# Mutating a nanobody against a DUF6314 protein

The target is a DUF6314 domain-containing protein from Rhodovibrio.

Target sequence: MPVYDLCAFFVGRWAIVREIEDRRAGVRHVMRGSGTFALPSGDPAGLLYDETVTWRPAGQEMTGTRRYRIANLAGARAEVLFDDGRPFHALDLSAGTCAVHHDCPPDVYDGLYRVLDTDRFTVRWAVTGPRKDSVLMTTFKREP

Starting nanobody, numbered sequentially: EVQLVESGGGLVQAGGSLRLSCVASGILVEFHLMAWYRQPPGNERDWVATIVREVILYADSVKGRFTVSRDNAKNTLYLQMNSLEPEDTATYYCWDRANKIWGQGTLVTVSS

All structures and binding changes here are computational predictions, not observations.

## Round 1

We begin with Arg97Ile + Ala98Ser in the binder's CDR3. Arg97 hydrogen-bonds to the backbone of target Pro44, and Ala98 rests against target Asp5.

The predicted result is a large setback, with no reliable bound structure. Isoleucine's side chain cannot donate a hydrogen bond, which may contribute. The starting nanobody remains the working design.

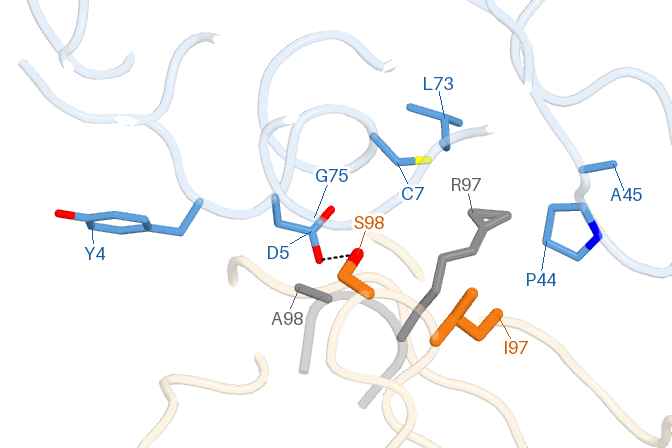
Arg97Ile + Ala98Ser near target Asp5 and Pro44, with old side chains gray, new ones orange and target residues blue. These views use one predicted model apiece and draw its polar contacts as dashes; the description keeps to bonds found in a majority of the models.

## Round 2

Next comes Leu33Met + Arg53Trp + Val55Ile. In CDR1, Leu33 touches target Cys7 and hydrogen-bonds through its backbone to target Asp5. In CDR2, Arg53 bonds to the backbone of target Ala8, near target Val11 and Arg142, while Val55 touches target Leu39.

Modeling suggests that the binder loses much of its affinity, and its position becomes uncertain. Bulky tryptophan may be a poor substitute for flexible, charged arginine.

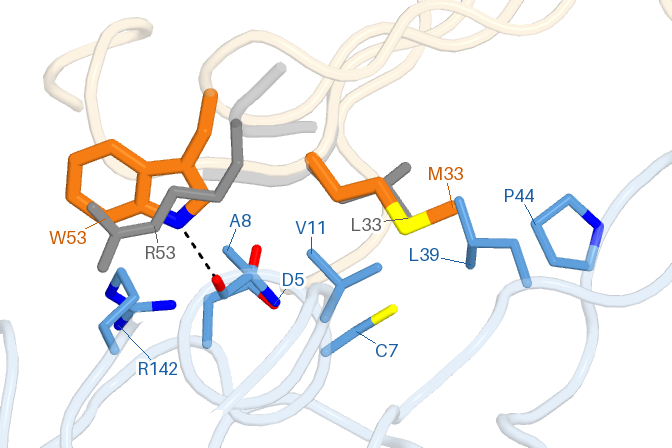
Leu33Met + Arg53Trp near target Cys7, Ala8 and Arg142.

## Round 3

Arg53Met + Arg97Ile replaces the binder arginines that bond to the backbones of target Ala8 and Pro44.

The pair is predicted to strongly disfavor binding, and no dependable complex emerges. Removing Arg53's like-charge encounter with target Arg142 might seem helpful, but the loss of two hydrogen-bond donors may outweigh it.

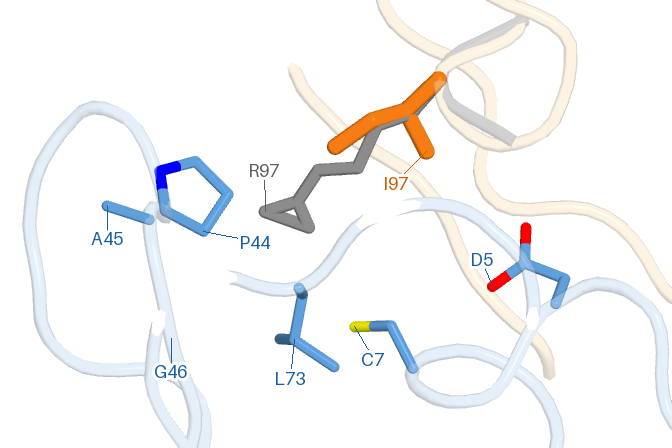
Arg97Ile near target Pro44 and Leu73, overlaid on the working design's pose.

## Round 4

Leu33Tyr + Arg97Phe + Ala98Lys alters the binder's contacts with target Asp5 and Cys7 (Leu33), Pro44 (Arg97) and Asp5 again (Ala98).

In the model, this mutant looks like a long step backward. Lysine could in principle pair with target Asp5, but without a trustworthy structure we cannot tell which change is responsible.

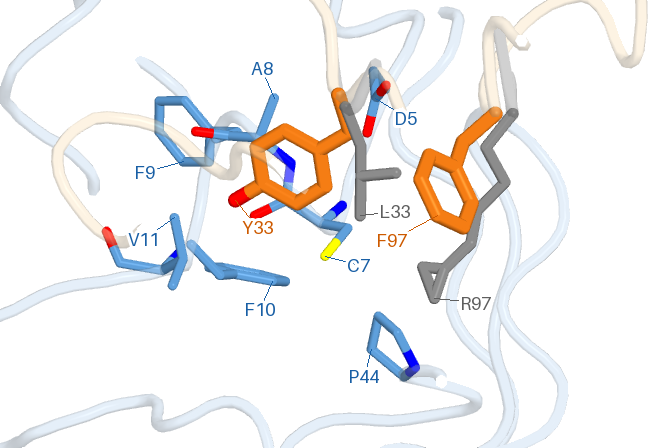
Leu33Tyr + Arg97Phe near target Cys7 and Pro44, overlaid on the working design's pose.

## Round 5

Consider His32Asn + Arg53Glu + Arg97Phe. His32, in CDR1, lies against target Asp5, and the two arginines bond to the target backbone at Ala8 and Pro44.

With these installed, the nanobody is expected to be a far inferior binder, and it cannot be placed reliably. Any attraction between Glu53 and target Arg142 appears insufficient to offset the other changes.

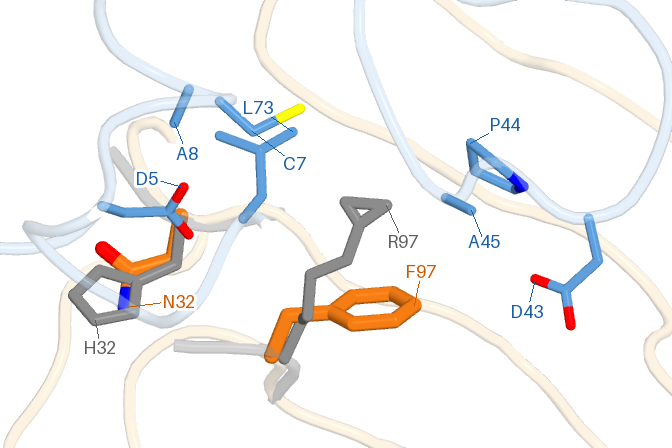
Arg97Phe + His32Asn near target Asp5 and Pro44, overlaid on the working design's pose.

## Round 6

The binder is changed by Arg53Val + Val55Ile + Ala98Tyr, at positions that meet target Ala8 and Val11, Leu39, and Asp5, respectively.

What follows is severe predicted impairment, with the binding mode unresolved. Valine lacks arginine's reach and polarity, and tyrosine may crowd the space that alanine occupies.

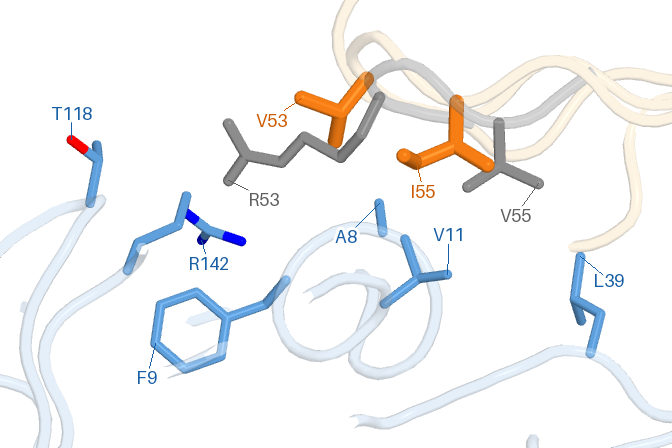
Arg53Val + Val55Ile near target Ala8, Val11 and Leu39.

## Round 7

Now take Leu28Asp + Arg97Phe. Leu28, in CDR1, has no consistent contact with the target, while Arg97 bonds to the backbone of target Pro44.

The predicted result is an improvement, and this becomes the working design. Phe97 lies against target Pro44 and Leu73, and binder Leu33 now reaches Pro44 too. Nonpolar packing plausibly compensates for the lost hydrogen bond. Asp28 stays clear of the target, so contacts cannot reveal its share. The losses in rounds 4 and 5 now seem more likely to stem from Phe97's companion mutations.

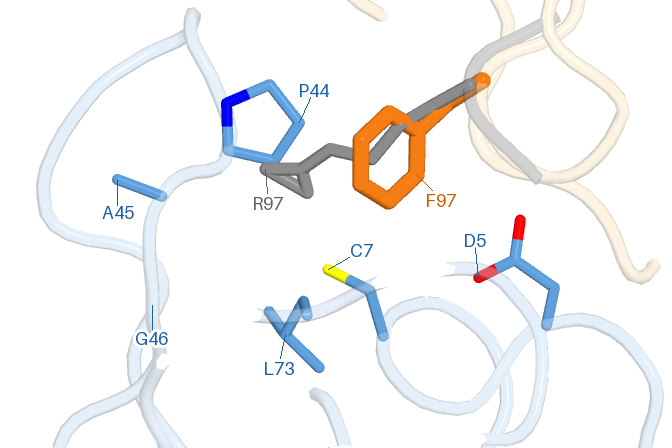
Arg97Phe near target Pro44 and Leu73.

## Round 8

Leu33Pro + Thr50Arg + Ala98Gly follows. Leu33 contacts target Asp5, Cys7 and Pro44. Thr50, in CDR2, now bonds to the backbone of target Gly42, and Ala98 touches target Asp5.

Modeling suggests a steep loss of affinity and yields no credible complex. Proline has no backbone NH and may disrupt the bond to target Asp5, while arginine may be too long for Thr50's place.

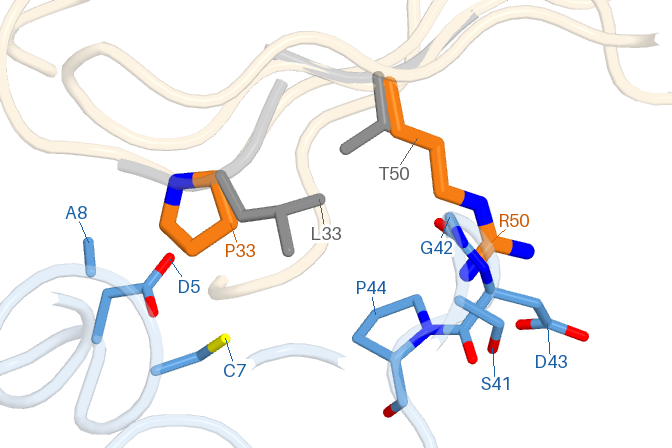
Leu33Pro + Thr50Arg near target Asp5 and Gly42, overlaid on the working design's pose.

## Round 9

The mutations are Leu33Phe + Val55Ile + Phe97Arg. Leu33 meets target Asp5, Cys7 and Pro44, Val55 only grazes target Val11, and Phe97 covers target Pro44 and Leu73.

Together they are predicted to favor binding, and all three join Asp28 in the working design. Phe33 keeps Leu33's contacts and adds target Leu39 and Asp43. Ile55 settles against target Val11. The restored Arg97 forms a salt bridge with target Asp43 and bonds to the backbones of target Pro44 and Leu73.

Arg97 made only the Pro44 bond at the start, so its value probably depends on its neighbors. Fuller packing may position it better, though no single mutation can take the credit.

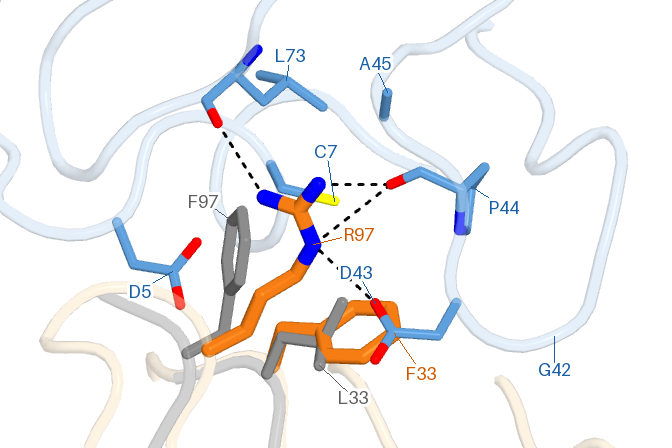
Leu33Phe + Phe97Arg near target Cys7, Asp43, Pro44 and Leu73.

## Round 10

Thr50Tyr + Leu57Tyr changes two CDR2 residues. Thr50 bonds to the backbone of target Gly42, and Leu57 touches target Leu39.

This mutant looks like a step backward in predicted binding. Tyr50 contacts target Leu39 and Pro44, and Tyr57 bonds to Leu39's backbone. However, the Gly42 bond disappears, binder Phe33 loses target Cys7 and Asp43, and framework Tyr37 loses its hydrogen bond to Asp43. The added bulk probably displaces existing contacts.

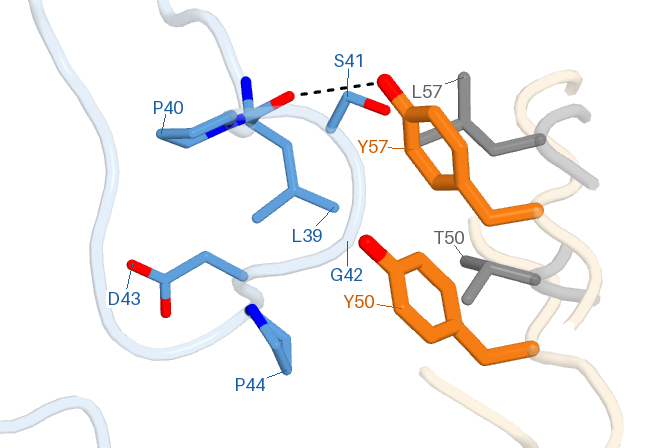
Leu57Tyr + Thr50Tyr near target Leu39, Gly42 and Pro44.

## Round 11

Next is Phe31Ile + Arg53Phe + Ile55Ser. Phe31, in CDR1, touches target Thr118, and Ile55 touches target Val11. Arg53 now lies against target Ala8 and Arg142 and forms a salt bridge with target Asp119.

With these installed, the nanobody is predicted to bind far more weakly, in no well-defined orientation. Phenylalanine cannot keep the salt bridge, and serine offers Val11 little nonpolar surface, so both may contribute.

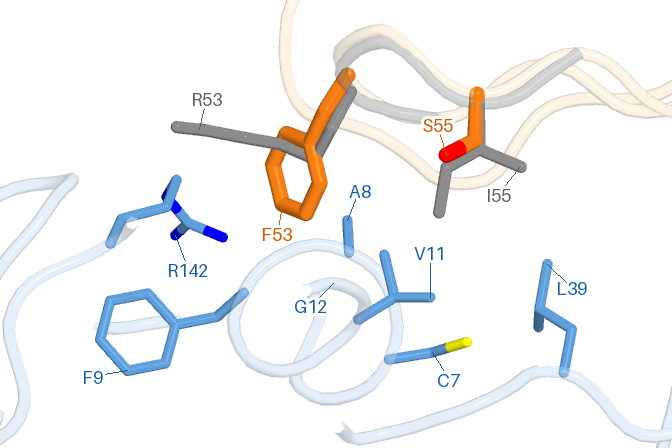
Arg53Phe + Ile55Ser near target Val11 and Arg142, overlaid on the working design's pose.

## Round 12

Phe31Ser + Phe33Met removes two rings from CDR1. Phe31 touches target Thr118, while Phe33 contacts target Asp5, Cys7, Leu39, Asp43 and Pro44.

The computed consequence is a major impairment, and the binder shifts. Ser31 makes no lasting contact, and Met33 meets only target Cys7, Ala8 and Leu39. Binder Arg97 loses its bonds to target Asp43 and Leu73. One or both rings may help hold the binder in register.

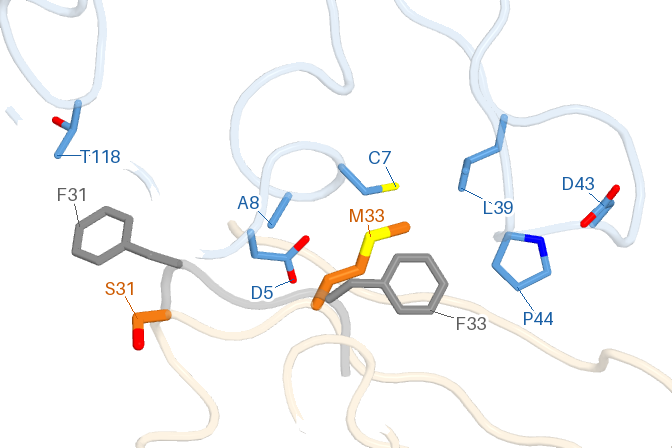
Phe33Met + Phe31Ser near target Cys7, Leu39 and Thr118.

## Round 13

Ile55Tyr + Ala98Leu enlarges the binder side chains facing target Val11 and Asp5, respectively.

The prediction is a large setback. Tyr55 adds target Gly12, and Leu98 adds target Tyr4 and Gly75. Yet binder Phe33 loses target Asp43, and binder Arg97 loses its bond to target Leu73. Extra contact at the edges seems to come at the expense of the center.

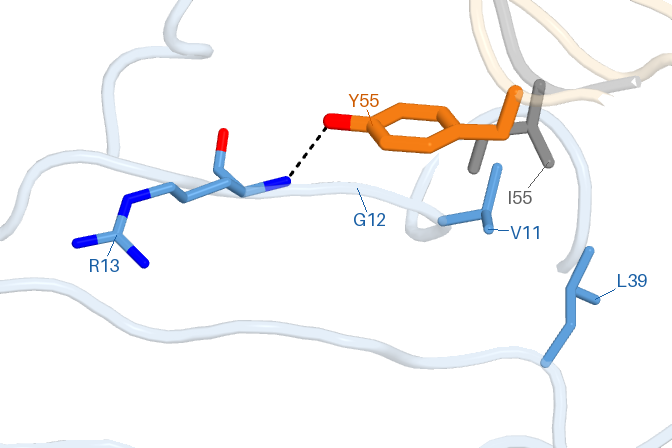
Ile55Tyr near target Val11 and Gly12.

## Round 14

His32Asn + Phe33Gln + Arg97Asn introduces three amides. His32 touches target Asp5, Phe33 spans the surface from target Cys7 to Pro44, and Arg97 bonds to target Asp43, Pro44 and Leu73.

Modeling suggests much weaker affinity and leaves the complex uncertain. Amides can hydrogen-bond, but they probably replace neither the ring's broad face nor arginine's charge.

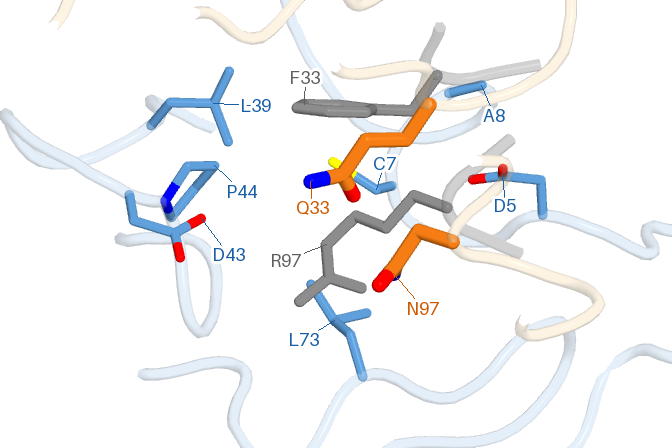
Phe33Gln + Arg97Asn near target Cys7, Asp43 and Pro44.

## Round 15

In Arg53Ile + Ile55Val + Ala98His, Arg53 is the salt-bridge partner of target Asp119, Ile55 touches target Val11, and Ala98 touches target Asp5.

The combination is predicted to heavily disfavor binding, with no convincing docked arrangement. Losing the salt bridge is one plausible cause, and trimming position 55 or enlarging position 98 could add to it.

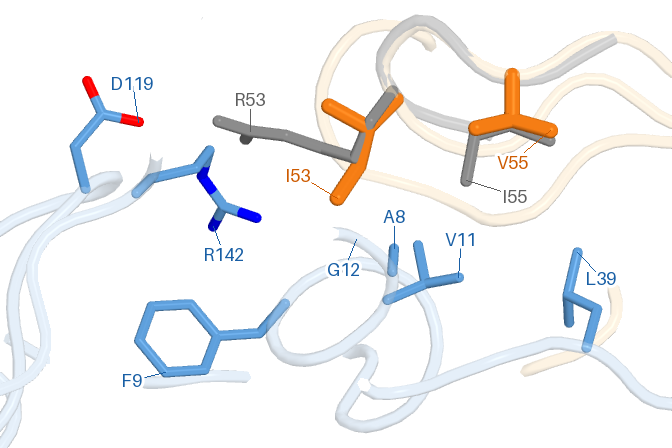
Arg53Ile + Ile55Val near target Val11 and Asp119, overlaid on the working design's pose.

## Round 16

Phe33Glu + Arg53Gln + Ile55Leu alters the binder's ring between target Asp5 and Asp43, its salt bridge to target Asp119, and its contact with target Val11.

The mutant looks far worse in the model, which cannot place it with confidence. Glutamate would put negative charge near two target aspartates, and neutral glutamine cannot form the salt bridge.

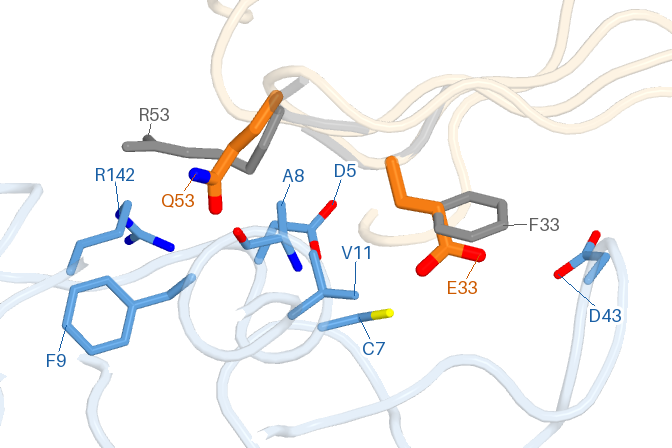
Phe33Glu + Arg53Gln near target Asp5, Asp43 and Arg142, overlaid on the working design's pose.

## Round 17

Now consider Phe31Asn + Arg97Asn. Phe31 rests on target Thr118, and Arg97 bonds to target Asp43, Pro44 and Leu73.

With these installed, we expect a much poorer binder. Asn31 only brushes target Asp5 and Ala8, and Asn97 merely touches target Pro44. Binder Phe33 and Tyr37 lose target Asp43, and binder Thr50 loses its bond to target Gly42. The binder's hold on this whole target loop appears to loosen.

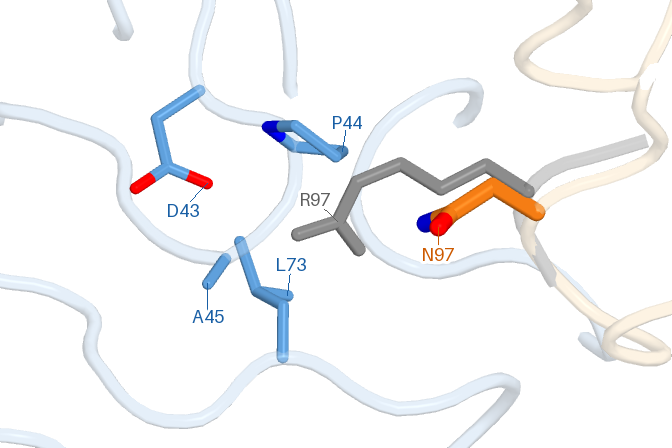
Arg97Asn near target Asp43, Pro44 and Leu73.

## Round 18

The binder is changed by Phe33Arg + Leu57Ala. Phe33 contacts target Asp5, Cys7, Leu39, Asp43 and Pro44, and Leu57 also touches Leu39.

A large predicted impairment follows. Arg33 keeps most of the ring's contacts, forms a salt bridge with target Asp43, and bonds to the backbones of Asp43 and Pro44. But binder Arg97 loses both backbone bonds, binder Thr50 trades target Gly42 for Asp43, and Ala57 falls out of contact. The arginines may compete for one loop, and the lost leucine may also matter.

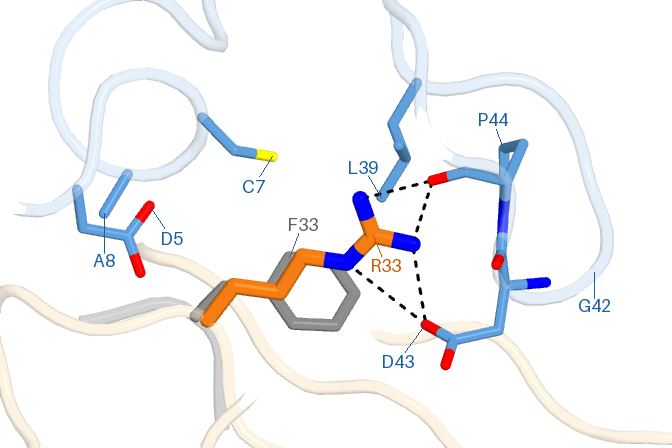
Phe33Arg near target Asp5, Asp43 and Pro44.

## What the target wants

The best design comes from round 9. It differs from the start by Leu28Asp + Leu33Phe + Val55Ile, is predicted to bind far better, and has a confidently modeled interface.

Final sequence: EVQLVESGGGLVQAGGSLRLSCVASGIDVEFHFMAWYRQPPGNERDWVATIVREIILYADSVKGRFTVSRDNAKNTLYLQMNSLEPEDTATYYCWDRANKIWGQGTLVTVSS

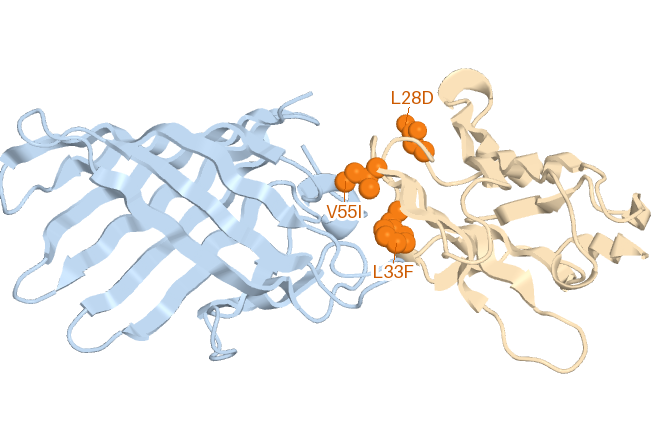
The final complex, with the target pale blue, the binder pale orange and side chains that differ from the start as orange spheres.

The predictions favor a binder that grips the target loop from Gly42 to Pro44. Phenylalanine at binder position 33 supplies a broad nonpolar face there and a backbone bond to target Asp5. Arginine at 97 pairs with target Asp43 and the nearby backbone, although phenylalanine also served beside Leu33. Binder Tyr37 and Trp95 add hydrogen bonds to Asp43, and compact Thr50 bonds to Gly42.

Around this center, the predictions favor Arg53 reaching target Asp119, medium-sized nonpolar residues at 55 and 57 against target Val11 and Leu39, Phe31 on target Thr118, and small Ala98 beside target Asp5.

They argue against replacing Arg53, Phe31 or Ala98, putting polar or charged residues at 33, and adding bulk that displaces the loop contacts. Because mutations always came in groups, these preferences are inferences, and new contacts count only when weighed against those they disturb.